# Side-chain swaps in an antibody Fv against GrpE

The target is the molecular chaperone GrpE from Actinomycetes.

Target sequence: MAPIDHERALADRHALIQLCLYAMDRARSGGVAERIEQGLASVGVHALRPDGQRFDPSLHEAGGAVPTDDAALEGTVAETEVVGFVDHDRLLRAPVVTVYTRR

Starting Fv, with heavy (HC) and light (LC) chains each numbered sequentially: VH: EVQLVQSGAEVKKPGESLKISCKGSGYTFTDYYIGWVRQMPGKGLEWMGIILPADSGTRYSPSFQGQVTISADKSITTAYLQWSSLKASDTAMYYCARRSIRGGRPFDYWGQGTLVTVSS VL: DIVMTQTPLSSPVTLGQPASISCRSSQSLSVGSGDGLLSWLQQRPGQPPRLLIYKTSKRFSGVPDRFSGSGAGTDFTLKISRVEAEDVGVYYCMQYFIRPYTFGGGTKVEIK

All structures and binding effects described here are computed, and nothing has been measured.

## LC F97→I

LC F97, in CDR-L3, rests against target F55. With isoleucine there, computed binding is essentially unchanged, and the starting Fv remains the template. The new side chain still meets F55, which suggests that this hydrophobic contact does not require an aromatic ring.

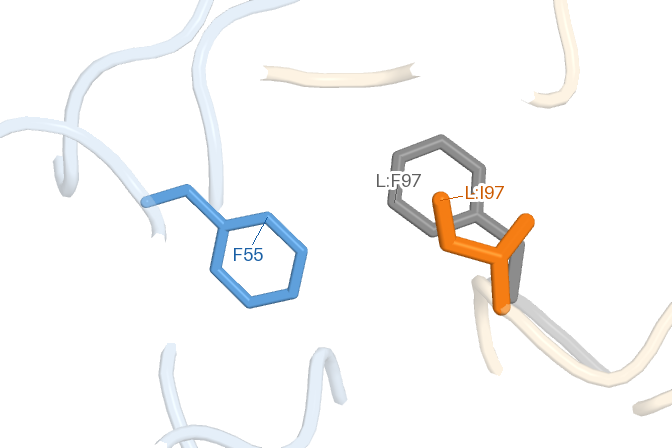
LC F97→I beside target F55, with the old side chain gray, the new one orange and the target blue. Throughout, dashed lines are the polar contacts of just the one model drawn; the description keeps to bonds found in a majority of the models.

## LC I98→N

LC I98 lies against target G64. Swapping it for asparagine is strongly disfavored by the calculation, and no reliable bound structure emerges. A glycine leaves the target's backbone exposed, and a polar amide may cover that patch less well than a branched hydrocarbon.

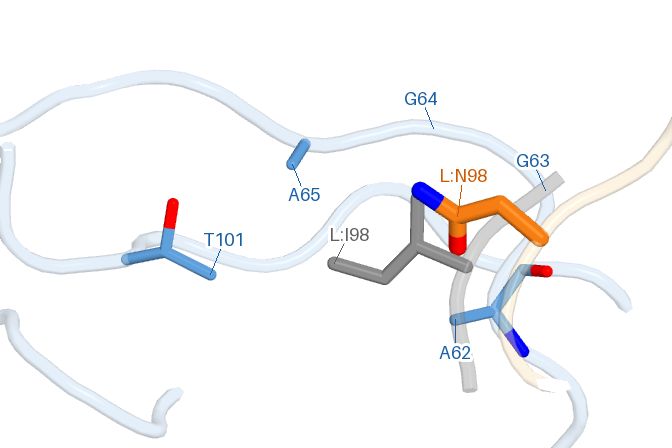
LC I98→N with target A62, G63, G64, A65 and T101.

## HC G103→L

HC G103, in CDR-H3, only grazes target P57, S58, H60, E61 and L91. The leucine variant ranks far worse than the template and cannot be placed with confidence. Its branched side chain may fit poorly against this target loop, though no contacts are available to confirm that.

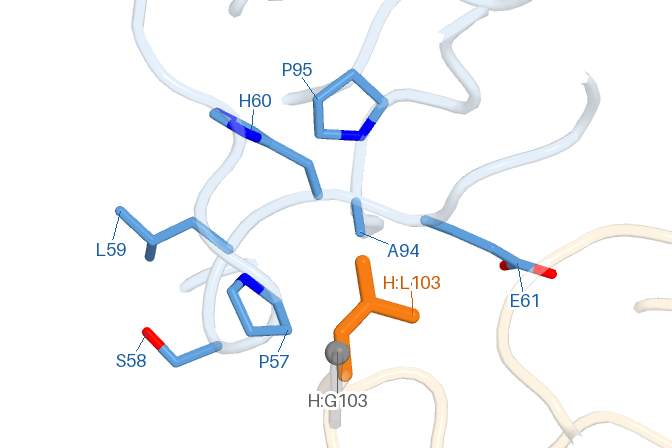
HC G103→L with target P57 through E61, A94 and P95.

## HC G103→F / LC R99→S

The same lightly touching glycine becomes phenylalanine. Serine replaces LC R99, which forms a salt bridge with target E61, shares a backbone hydrogen bond with A62 and leans on G63. Computed binding goes down sharply, leaving no dependable pose. Crowding by the ring or loss of the long side chain at LC 99 could be responsible.

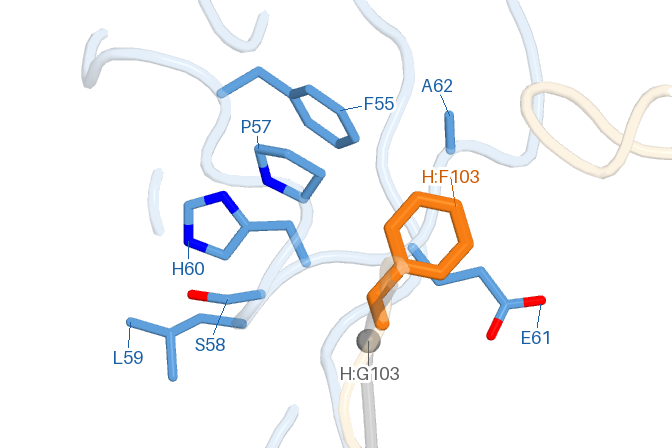
HC G103→F with target F55 and P57 through A62.

## LC I98→M

Methionine takes the place of LC I98 over target G64. This swap is expected to reduce affinity greatly, and the bound arrangement is uncertain. Hydrophobic character alone seems insufficient in this template, perhaps because methionine is more flexible than the β-branched isoleucine.

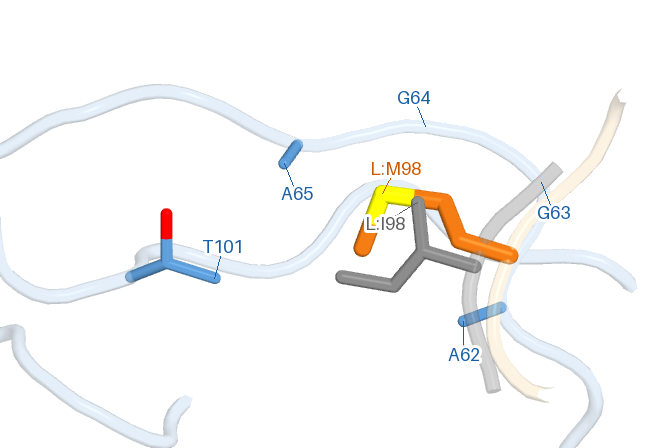
LC I98→M with target A62 through A65 and T101.

## HC Y33→R

HC Y33, in CDR-H1, brushes target E61 and V96. The calculation heavily disfavors arginine here and finds no convincing complex. Target E61 already pairs with HC R99 and LC R99, so a third positive charge may mostly repel its neighbors.

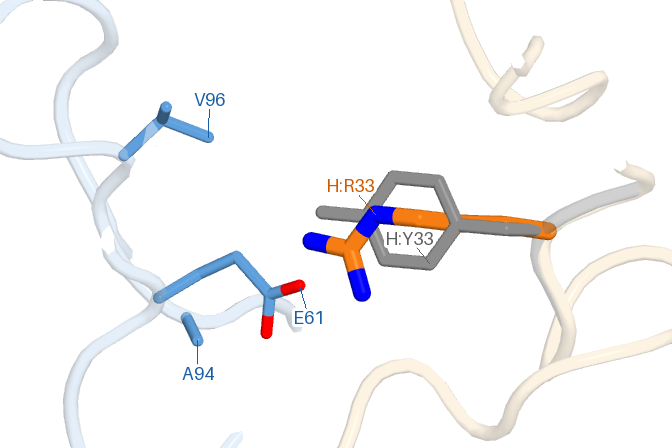
HC Y33→R laid onto the earlier design's pose, with target E61, A94 and V96.

## HC G103→M / LC R99→L

Methionine replaces HC G103 at the edge of the target's P57–E61 stretch, and leucine replaces LC R99, the partner of target E61, A62 and G63. The variant ranks about level with the template and is not carried forward.

HC M103 contacts target S58 through E61 and A94, with a backbone hydrogen bond to S58. LC L99 gives up the salt bridge but keeps the A62 backbone bond and sits against E61 and G63. There is evidently room for some side chains at HC 103. The two swaps could each be neutral, or they could offset one another.

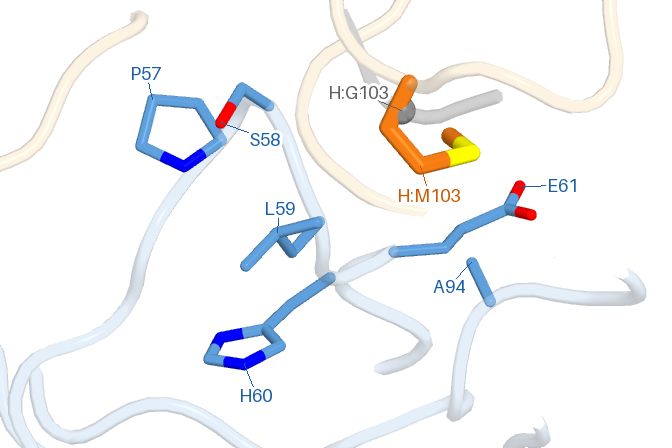
HC G103→M with target P57 through E61 and A94.

## HC I101→W

HC I101, in CDR-H3, makes a hydrophobic contact with target L92. Tryptophan brings a large fall in computed binding. No trustworthy pose remains, and the indole is plausibly too big for the space that isoleucine fills.

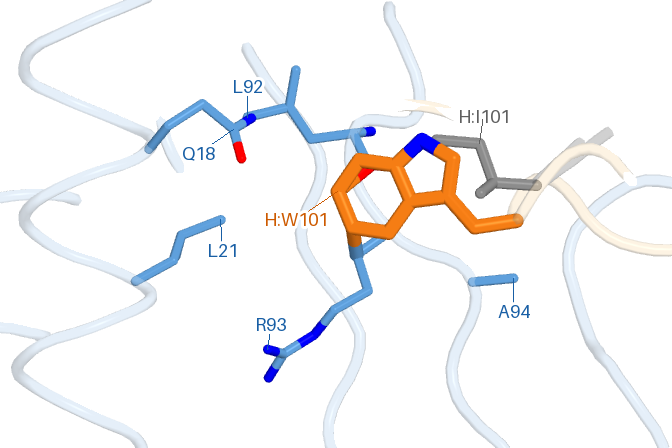
HC I101→W with target Q18, L21, L92, R93 and A94.

## HC D55→N / LC G32→L

HC D55, in CDR-H2, forms a salt bridge with target R93 and a backbone hydrogen bond to R26, while lying near the like-charged D25. LC G32, in CDR-L1, has no lasting contact. With asparagine and leucine in their places, the variant ranks far worse and its placement is unresolved. Losing the salt bridge may cost more than relieving the repulsion gains, or leucine may distort CDR-L1.

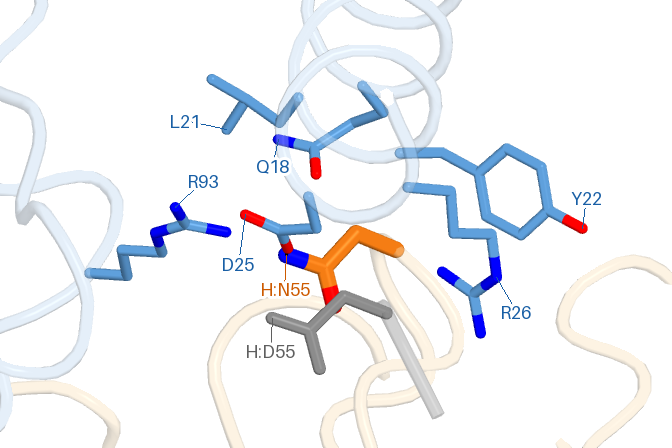
HC D55→N with target Q18, L21, Y22, D25, R26 and R93.

## LC Y101→F

LC Y101, in CDR-L3, hydrogen-bonds to target E61, and phenylalanine removes its hydroxyl. The swap is expected to enhance affinity, and this variant becomes the template.

LC F101 now only skims E61, and the bond from HC D55 to target R26 also disappears. These contacts do not explain the gain. Possibly E61, already served by two arginines, has little use for another hydrogen-bond donor.

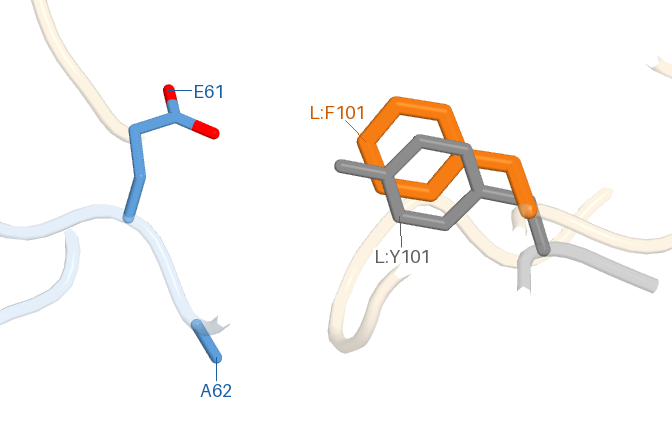
LC Y101→F with target E61 and A62.

## LC I98→M in the LC F101 template

In this template, LC I98 covers target A62 and G64. Computed binding drops steeply with methionine. The longer side chain keeps both contacts and also reaches A65, so lost contacts cannot account for the drop. The cost of ordering a flexible chain is one candidate.

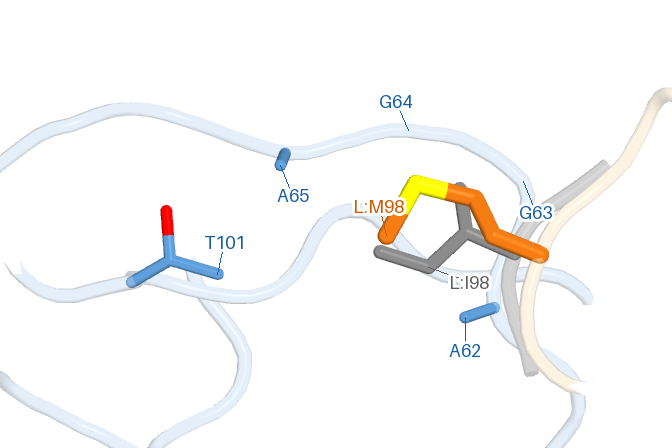
LC I98→M with target A62 through A65 and T101.

## HC A54→G

HC A54, in CDR-H2, is just within reach of target Q18. Removing its methyl group is strongly disfavored by the calculation. Glycine makes only glancing contact with target Q18 and Y22, and LC I98 loses its contact with target A62. The added backbone freedom may loosen CDR-H2.

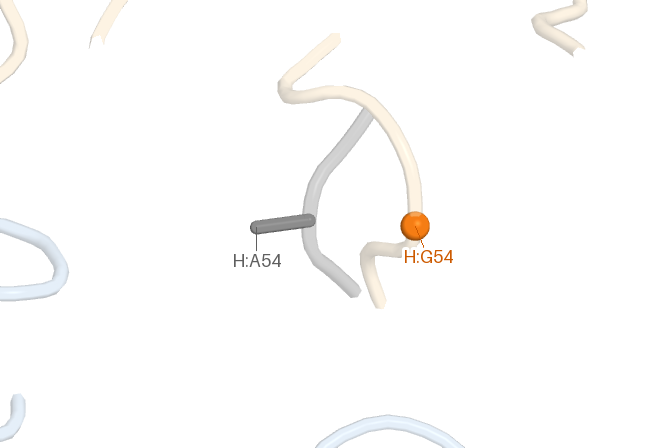
HC A54→G, with the old binder laid onto the new pose and no target residue close enough to draw.

## HC G103→S / LC G32→F

HC G103 now shares a backbone hydrogen bond with target S58, while LC G32 lightly touches target R54. The variant with serine and phenylalanine ranks worse than the template.

HC S103 rests on target S58 and L59 without that bond, LC F32 lies against target R54 and G75, and HC D55 regains its bond to target R26. The missing S58 bond, or strain from replacing either glycine, may outweigh the added contacts.

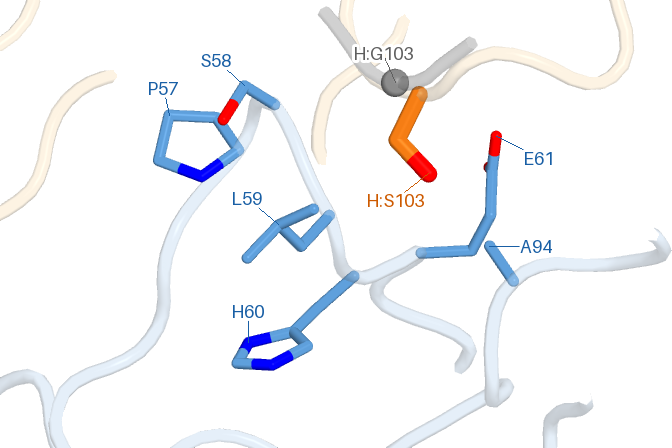
HC G103→S with target P57 through E61 and A94.

## HC Y33→K

Lysine replaces HC Y33, which makes faint contact with target E61. The swap is expected to reduce affinity severely, and it yields no reliable pose. Since arginine fares similarly, the site probably either rejects extra positive charge or needs the ring to support the surrounding loops.

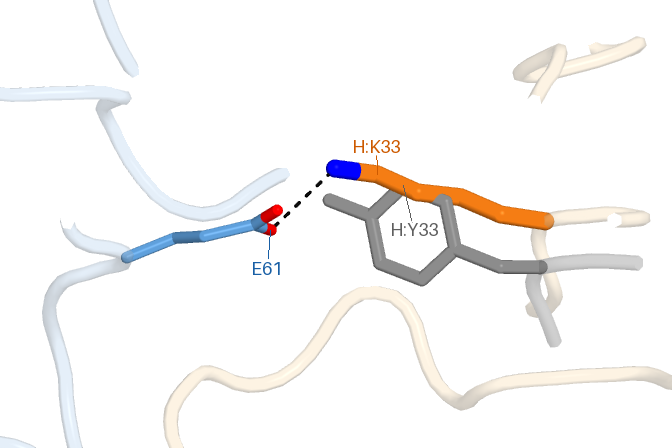
HC Y33→K with target E61.

## HC G103→N / LC R99→W

Asparagine replaces HC G103, whose backbone bonds to target S58. Tryptophan replaces LC R99, which pairs with target E61 and bonds to the A62 backbone. Computed binding goes up, and both swaps join LC F101 in the template.

Both backbone bonds survive, and LC W99 trades the salt bridge for packing against target G63. Elsewhere, HC T30 gains packing and a hydrogen bond with target Q18, and HC Y33 settles against E61. A flat indole may suit the exposed backbone at G63, but neither swap can be credited alone.

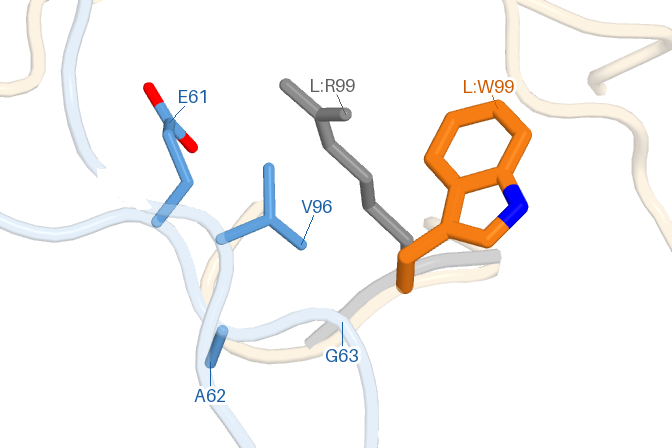
LC R99→W with target E61, A62, G63 and V96.

## HC A54→G in the HC N103 / LC W99 template

HC A54 now sits directly against target Q18. The glycine variant ranks worse and is set aside. Its contact with Q18 is faint, HC T30 loses both interactions with that residue, and HC D55 comes away from target L21. The methyl group likely helps seat the heavy chain against this helix.

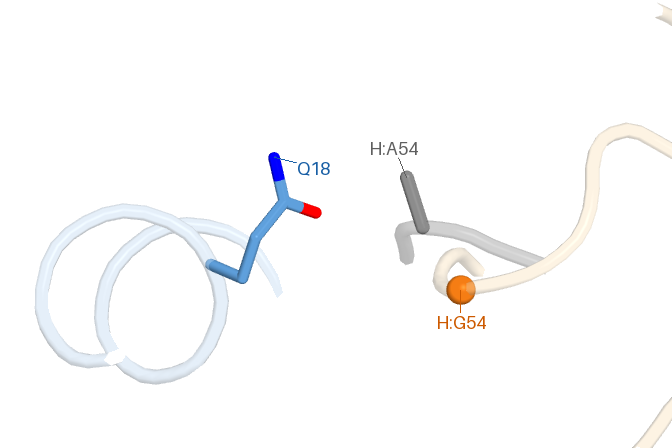
HC A54→G with target Q18.

## LC I98→M in the HC N103 / LC W99 template

LC I98 still covers target A62 and G64, now with tryptophan as its neighbor. Methionine leaves computed binding about where it is, so the template keeps isoleucine.

LC M98 adds a contact with target A65. LC W99 shifts from target G63 to E61 and V96, hydrogen-bonding to E61, while HC R59 loses its contact with V96. This rearrangement may compensate for a swap that is costly in the templates with LC R99.

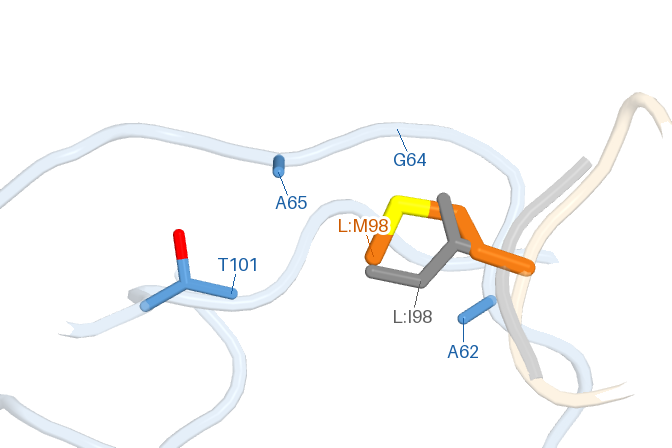
LC I98→M with target A62, G64, A65 and T101.

## HC G103→N / LC R99→W / LC Y101→F

The best design overall carries these three swaps. It ranks far better than the starting Fv, and its interface is predicted with confidence.

Final sequence: VH: EVQLVQSGAEVKKPGESLKISCKGSGYTFTDYYIGWVRQMPGKGLEWMGIILPADSGTRYSPSFQGQVTISADKSITTAYLQWSSLKASDTAMYYCARRSIRNGRPFDYWGQGTLVTVSS VL: DIVMTQTPLSSPVTLGQPASISCRSSQSLSVGSGDGLLSWLQQRPGQPPRLLIYKTSKRFSGVPDRFSGSGAGTDFTLKISRVEAEDVGVYYCMQYFIWPFTFGGGTKVEIK

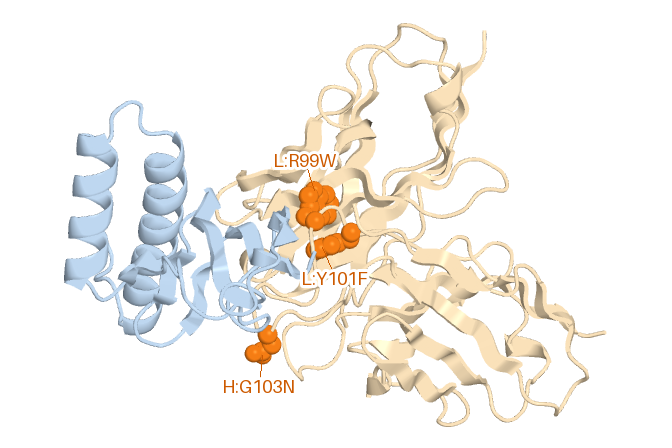
The final complex, with GrpE pale blue, the Fv pale orange and the side chains that differ from the start as orange spheres.

## What the predictions favor against GrpE

Along the target's F55–G64 stretch, the predictions favor a largely hydrophobic light-chain surface. LC V31 and F97 meet target F55, with isoleucine an acceptable substitute at LC 97, and LC L37 meets P57. LC I98 covers target A62 and G64, and LC W99 lies on G63. Target E61 keeps its salt bridge with HC R99, but its polar light-chain partners appear dispensable, and phenylalanine is preferred to tyrosine at LC 101. The backbone bonds from LC 99 to target A62 and from HC 103 to target S58 are present in both tolerated pairings, N103 with W99 and M103 with L99.

On the heavy chain, the favored design holds target Q18 with T30, A54 and K74, and target L92 with the aliphatic I101. Its charges pair HC D31 with target R90, HC D55 with R93 and HC R59 with E81, though none of these pairs is tested in isolation.

The calculation argues against a positive charge at HC 33, glycine at HC 54, tryptophan at HC 101, leucine at HC 103 and asparagine at LC 98, where methionine is neutral at best. Phenylalanine or serine at HC 103, asparagine at HC 55, serine at LC 99 and bulky residues at LC 32 appear only in disfavored pairs, so their individual effects remain open.